# Side-chain swaps in a nanobody against a DUF4404 family protein

Target, a DUF4404 family protein from Methylococcaceae: MSQQKLNDVIHELKNQIASLEVSDAQAKQKLQSLVEGLEEKLRSPADAGHHHGLVEEVRDSVEHFEVEHPRITAILNDLMMTLSNMGI

Starting nanobody (VHH): QVQLVESGGGLVQAGGSLRLSCVVSGSVSNVLLAGWYRQAPGKQRELVAAIYGTDGLHYVDSVKGRFTISKDNAKKTVYLQMNSLKPEDTADYFCNLLLGGGSGRDVWGQGTQVTVSS

Predicted starting complex, target first:
């Protein structure tokens, strides 16, 4: 079930947030907002309105991180695939 | 089980070159990133170079233009070509795979020591 995959991606994102430097405060905020949206998705998987905002946020995050954060970028790309497999 | 075995480290004079190899064995699927890290004594492990996605490449600024990461899928091997080596490149070098599938599992090799003498 894709919910387990989503929960696992949330765990990895939280690990990445913990490893970000203090100077990356905007990056931490962006990832924390994404994590909160993912956790909301786990509670309400059928909420189409929430899924739409989440996909846009993930796409924006990939563009933000791709230059200097290869691990975060790799994880976000996997998240995009996971969301696509869930029909979002 | 996925195992990573590094080789190619050693002692080299400044200005010299080394090529590190990381052979991947076992069943591997959904590799999100393959990379080389290094750790000098008393320092945190730092990412040196990575391949992610189809063609994504990353290098830490201190090695740009001197180091090249590559892979050979047929040989299941990740390489780090290290040119114009400097004493500050002295460290243990570790191969890493970041595997997808939710757990975000990191697989690490045992490391190979690179020592650059002045």
């Amino acid at each position: 079930m894709s919910q387990q995959k989503l929960n696992d991606v949330i765990h990895e994102l939280k690990n990445q947030i913990a490893s970000l430097e203090v100077s990356d405060a905007q990056a931490k905020q962006k990832l924390q907002s994404l994590v909160e949206g993912l956790e909301e998705k786990l509670r309400s998987p059928a909420d189409a309105g929430h899924h739409h905002g989440l996909v846009e946020e993930v796409r924006d995050s990939v563009e933000h991180f791709e230059v200097e954060h290869p691990r975060i970028t790799a994880i976000l790309n996997d998240l995009m695939m996971t969301l696509s497999n869930m029909g979002i | 089980q996925v195992q990573l075995v590094e080789s190619g480290g050693g002692l080299v004079q400044a200005g010299g070159s080394l090529r590190l190899s990381c052979v991947v064995s076992g069943s591997v699927s959904n590799v999100l990133l393959a990379g080389w890290y290094r750790q000098a004594p008393g320092k945190q492990r730092e990412l040196v170079a990575a391949i992610y996605g189809t063609d994504g490449l990353h290098y830490v600024d201190s090695v740009k233009g001197r180091f090249t990461i590559s892979k050979d899928n047929a040989k299941k091997t990740v390489y780090l070509q290290m040119n114009s080596l400097k004493p500050e490149d002295t460290a243990d070098y570790f191969c890493n795979l970041l595997l997808g599938g939710g757990s975000g599992r990191d697989v690490w090799g045992q490391g190979t020591q690179v020592t650059v003498s002045s």

Residues are numbered sequentially along each chain, without an antibody scheme. The starting site centered on a helical stretch of the target around Pro70, Arg71 and Ala74. Binder Leu32, Leu33, Leu47, Tyr52, His58 and Leu98 covered this surface, while Tyr37, Asn96 and Asp106 made polar contacts with target Arg71.

All structures and binding outcomes described here were computed, and none was measured. Each step was built on and compared with the incumbent, the best design up to that point.

## Step 1: D55G and L98R

For binding to the target, D55G with L98R was predicted to be harmful. Binder Asp55 in CDR2 had no lasting contact, whereas Leu98 in CDR3 had rested against target Arg71 and Ile75. The variant could not be placed reliably. Repulsion between the arginines was a plausible cause, although neither swap was tested alone.

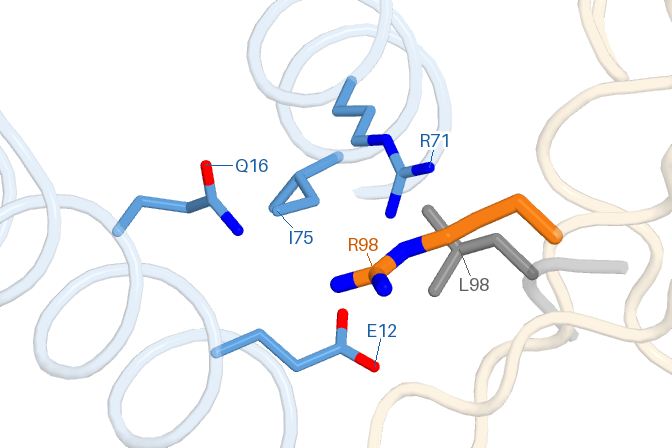
L98R near target Glu12, Gln16, Arg71 and Ile75, with the old side chain gray, the new one orange and target residues blue. In every panel, a dashed line is a polar contact in that particular model; only those that persist from model to model count as bonds in the text.

## Step 2: Y52T and N96Y

Y52T with N96Y amounted to a predicted setback. Binder Tyr52 in CDR2 had hydrogen-bonded to the backbone of target Glu66 and covered Pro70 and Thr73, while Asn96 in CDR3 had hydrogen-bonded to target Arg71. No dependable complex emerged. Threonine may have lacked the reach, or the new tyrosine may have crowded the arginine.

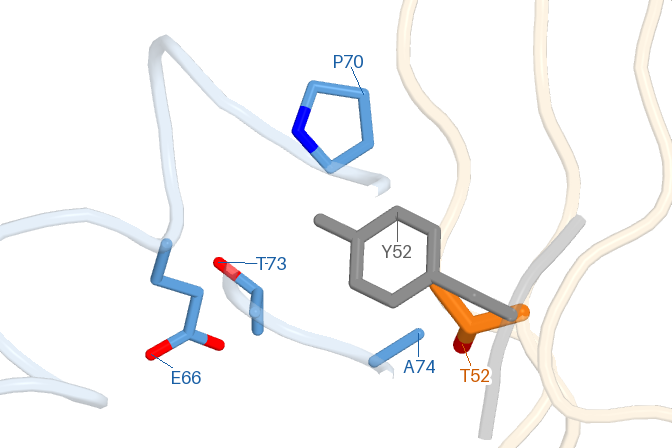
Y52T beside target Glu66, Pro70, Thr73 and Ala74.

## Step 3: Y52L and L98A

In this model, Y52L with L98A appeared to leave the binder worse at binding, and its position became uncertain. Leucine lacked the hydroxyl with which Tyr52 could reach the target backbone, and alanine offered less surface to target Arg71 and Ile75. Either loss could have mattered.

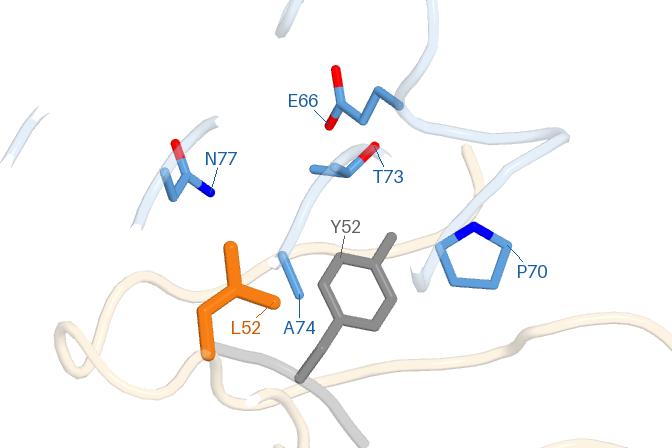
Y52L with target Glu66, Pro70, Thr73, Ala74 and Asn77.

## Step 4: N96V and S103T

For predicted binding, N96V with S103T was inconsequential. Binder position 96 and framework Tyr37 both lost their hydrogen bonds to target Arg71. In CDR3, Ser103 had only grazed target Asp8, whereas Thr103 made a backbone hydrogen bond to Asn15. Gain and loss may have balanced, and the swaps were not kept.

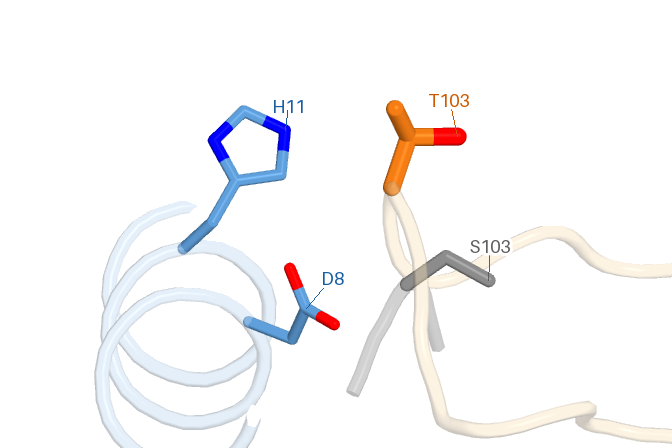
S103T near target Asp8 and His11.

## Step 5: L32V and L33I

The computed result for L32V with L33I was a setback. In CDR1, Leu32 had lain against target Ala74 and Asp78, and Leu33 against Pro70, Arg71 and Ala74. The variant found no clear binding mode. Both replacements remained hydrophobic but branched closer to the backbone, suggesting that shape mattered at one or both positions.

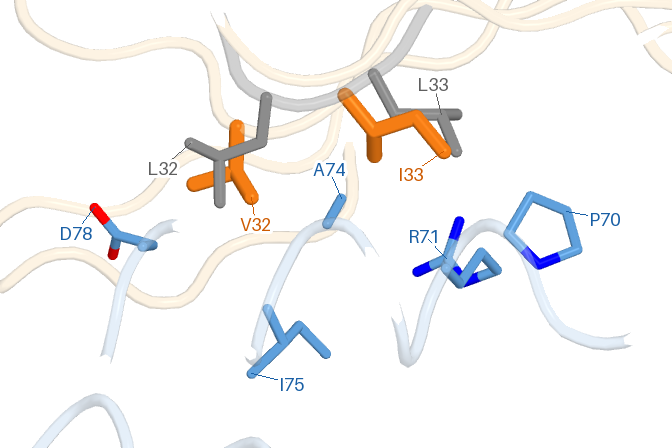
L32V and L33I facing target Pro70, Arg71, Ala74, Ile75 and Asp78.

## Step 6: S103Y and D106Y

As modelled, S103Y with D106Y weakened binding and left the complex poorly defined. Binder Asp106 in CDR3 had formed a salt bridge with target Arg71, while Ser103 had scarcely reached the target. The swaps removed that charge pair and added two rings, which the loop may not have accommodated.

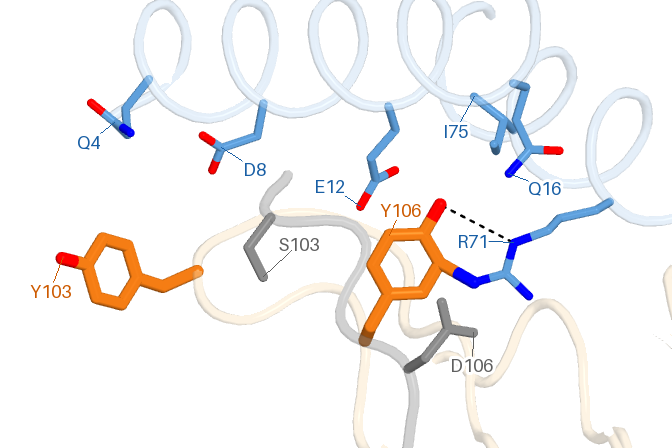
S103Y and D106Y among target Gln4, Asp8, Glu12, Gln16, Arg71 and Ile75.

## Step 7: N96D

N96D was predicted to be of little consequence for binding. The binder's hydrogen bond to target Arg71 became a salt bridge, but the cost of taking a charge out of water may have offset the attraction. The incumbent kept Asn96.

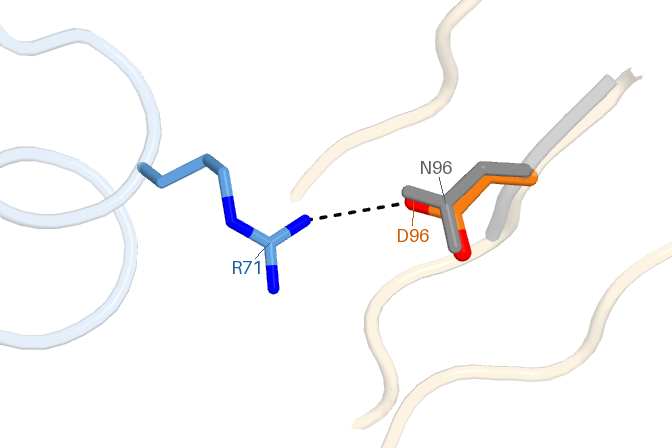
N96D next to target Arg71.

## Step 8: N30S and D106S

N30S with D106S was computed to be a neutral change and was not retained. Binder position 30 in CDR1 lost a marginal contact with target Asp78, and Ser106 held target Arg71 by a hydrogen bond in place of the salt bridge. Asp106 had also lain near target Glu12, so relief from that repulsion may have compensated.

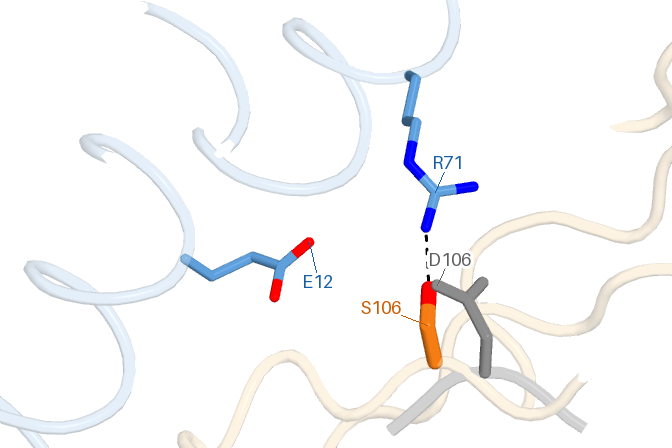
D106S with target Glu12 and Arg71.

## Step 9: D106W

In this model, D106W appeared to leave the binder far worse at binding. The carboxylate that had paired with target Arg71 was gone, and no trustworthy placement remained. Because serine had been tolerated, excess bulk or the loss of a polar partner seemed a likelier cause than lost charge alone.

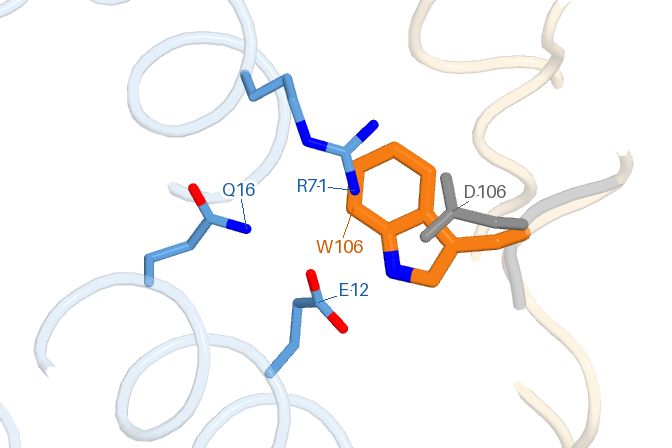
D106W laid onto the earlier design's pose, near target Glu12, Gln16 and Arg71.

## Step 10: N96S

For binding to the target, N96S was predicted to be inconsequential, and it was set aside. Binder Ser96 made no persistent contact where asparagine had bonded to target Arg71. Together with the valine variant, this suggested that the hydrogen bond was dispensable.

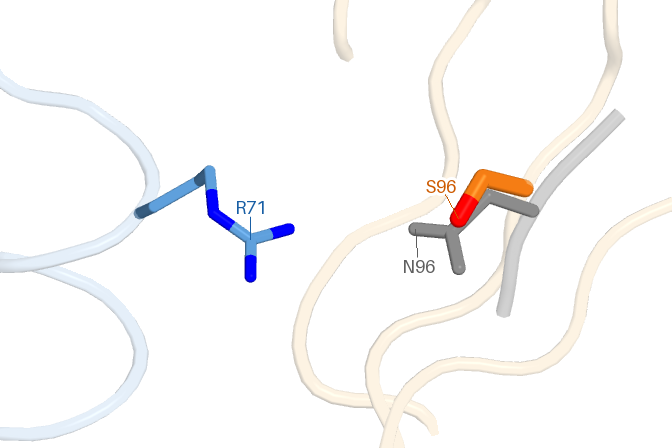
N96S beside target Arg71.

## Step 11: L32F

The prediction for L32F was a neutral change. Binder Leu32 had touched target Ala74 and Asp78, whereas the larger ring reached Val9, Glu12, Ile75 and Asp78. The contacts did not explain why this wider footprint brought no gain, and leucine stayed.

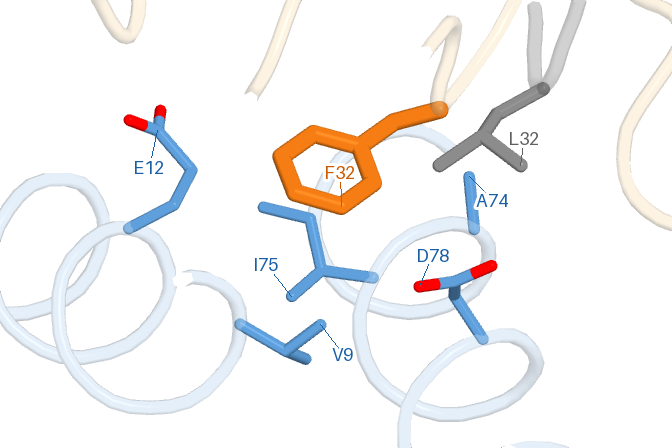
L32F among target Val9, Glu12, Ala74, Ile75 and Asp78.

## Step 12: L98T

L98T appeared to make a poorer binder in the model, with no settled orientation on the target. This single swap implicated the packing of binder Leu98 against target Arg71 and Ile75, which the shorter, more polar threonine probably could not maintain.

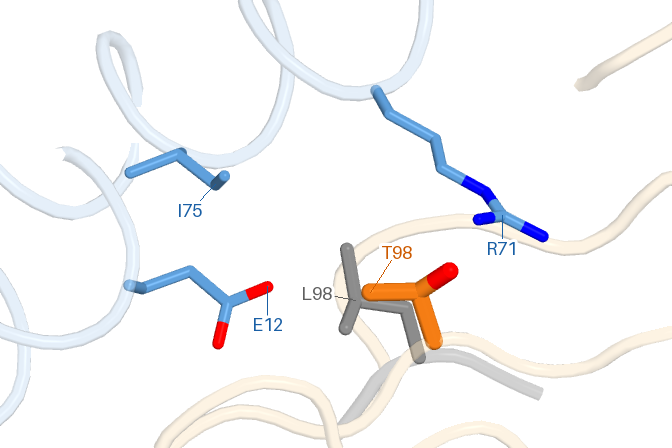
L98T near target Glu12, Arg71 and Ile75.

## Step 13: L98W and S103G

For predicted binding, L98W with S103G was beneficial, and the variant replaced the starting design as incumbent. Binder Trp98 kept the contacts with target Arg71 and Ile75 and added Gln16. Gly103 exchanged serine's faint contact with target Asp8 for backbone hydrogen bonds to His11 and Asn15, and binder Asn30 gained a hydrogen bond to target Lys5. The broad indole may have suited the arginine and isoleucine surfaces while glycine let the loop approach, but this step did not separate their effects.

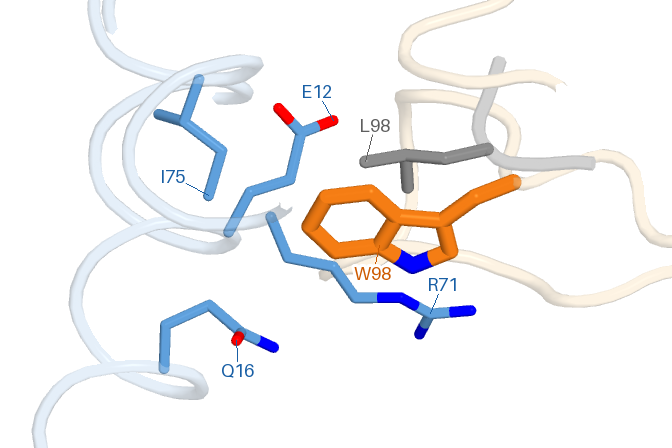
L98W with target Glu12, Gln16, Arg71 and Ile75.

## Step 14: W98E and G101K

W98E with G101K was a large predicted setback, yielding no credible complex. Glutamate put a charge where binder Trp98 had covered target Gln16, Arg71 and the hydrophobic Ile75. Lysine replaced a CDR3 glycine whose backbone had hydrogen-bonded to target Glu12. Although both new charges complemented nearby target residues, lost packing or a distorted loop may have outweighed any attraction.

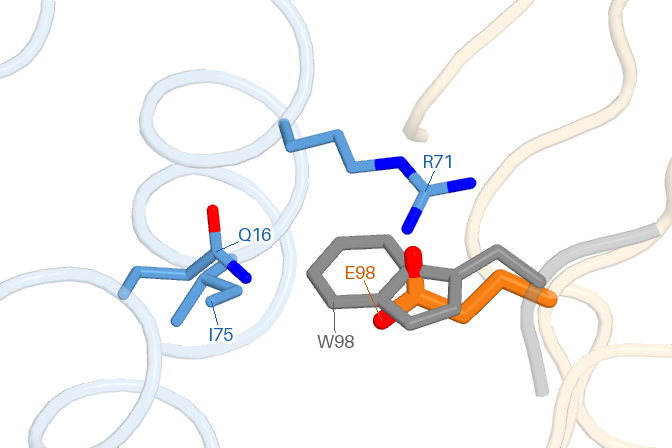
W98E laid onto the earlier design's pose, beside target Gln16, Arg71 and Ile75.

## Step 15: H58W and G102H

In this model, H58W with G102H appeared to improve binding, and both swaps were carried forward. In CDR2, Trp58 retained histidine's packing against target Pro70 and added a hydrogen bond to the Val67 backbone. Binder position 102 only brushed target His11 before and after. The contacts pointed to the tryptophan, with its larger ring and NH donor, but its contribution was not isolated.

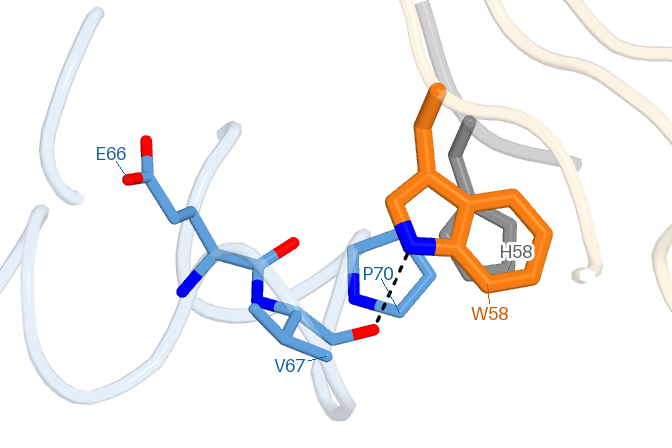
H58W next to target Glu66, Val67 and Pro70.

## Step 16: G103S

For binding to the target, G103S was computed to be harmful, so glycine remained. Restoring serine removed the backbone hydrogen bonds to target His11 and Asn15, along with that from binder Gly101 to target Glu12. New packing of binder Leu32 on target Ile75, and of Trp98 on Glu12, did not make up the difference. This reversal supported a role for Gly103 itself, probably through backbone flexibility.

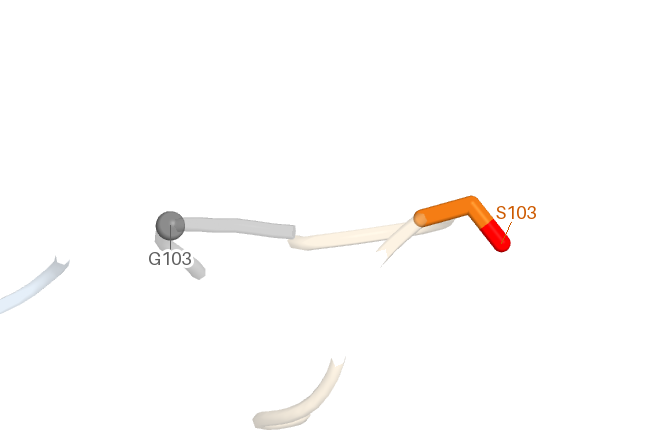
G103S with the old binder laid onto the new pose and no target residue close enough to draw.

## Step 17: T54N

T54N was a large predicted improvement and was retained. Binder Thr54 in CDR2 had made no stable contact, whereas Asn54 lay against target Asn77 and Met81. Binder Tyr52 shifted its packing from target Asn77 to Pro70, and Trp98 from Gln16 to Ala74. Asparagine, longer and unbranched near the backbone, may have extended the interface along the helix and helped these rings settle.

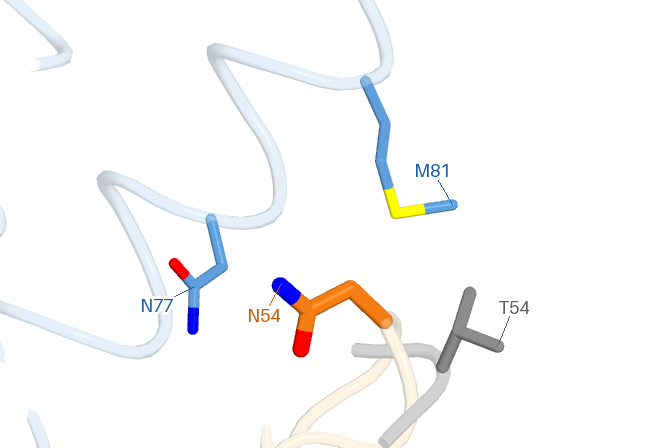
T54N facing target Asn77 and Met81.

## The design carrying T54N, H58W, L98W, G102H and S103G

The best design overall: QVQLVESGGGLVQAGGSLRLSCVVSGSVSNVLLAGWYRQAPGKQRELVAAIYGNDGLWYVDSVKGRFTISKDNAKKTVYLQMNSLKPEDTADYFCNLWLGGHGGRDVWGQGTQVTVSS

It was predicted to bind far better than the starting nanobody, and its interface was modelled with confidence.

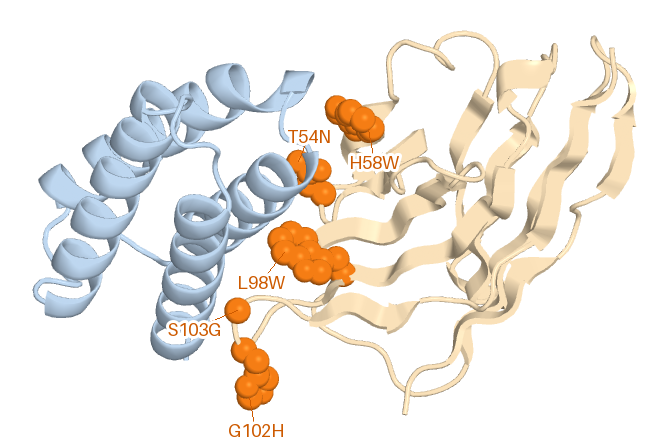
The final complex, with the target pale blue, the binder pale orange and side chains that differ from the start as orange spheres.

## What the predictions favored

The predictions favored aromatic and hydrophobic cover over the target helix from Pro70 to Asp78, supplied by binder Leu32, Leu33, Leu47, Tyr52, Trp58 and Trp98, with Asn54 extending the contact to target Asn77 and Met81. Target Arg71 was held by binder Tyr37, Asn96 and Asp106. Position 96 tolerated several small side chains, and position 106 suited a small polar one. Binder glycines 101 and 103 presented backbone to target His11, Glu12 and Asn15.

Single swaps argued against threonine at binder position 98, tryptophan at 106 and a return to serine at 103. Paired swaps argued, less directly, against charge or alanine at 98, bulk at 96 or 101, removing the ring at 52, and branching near the backbone at 32 and 33. Adding complementary charges brought no predicted gain.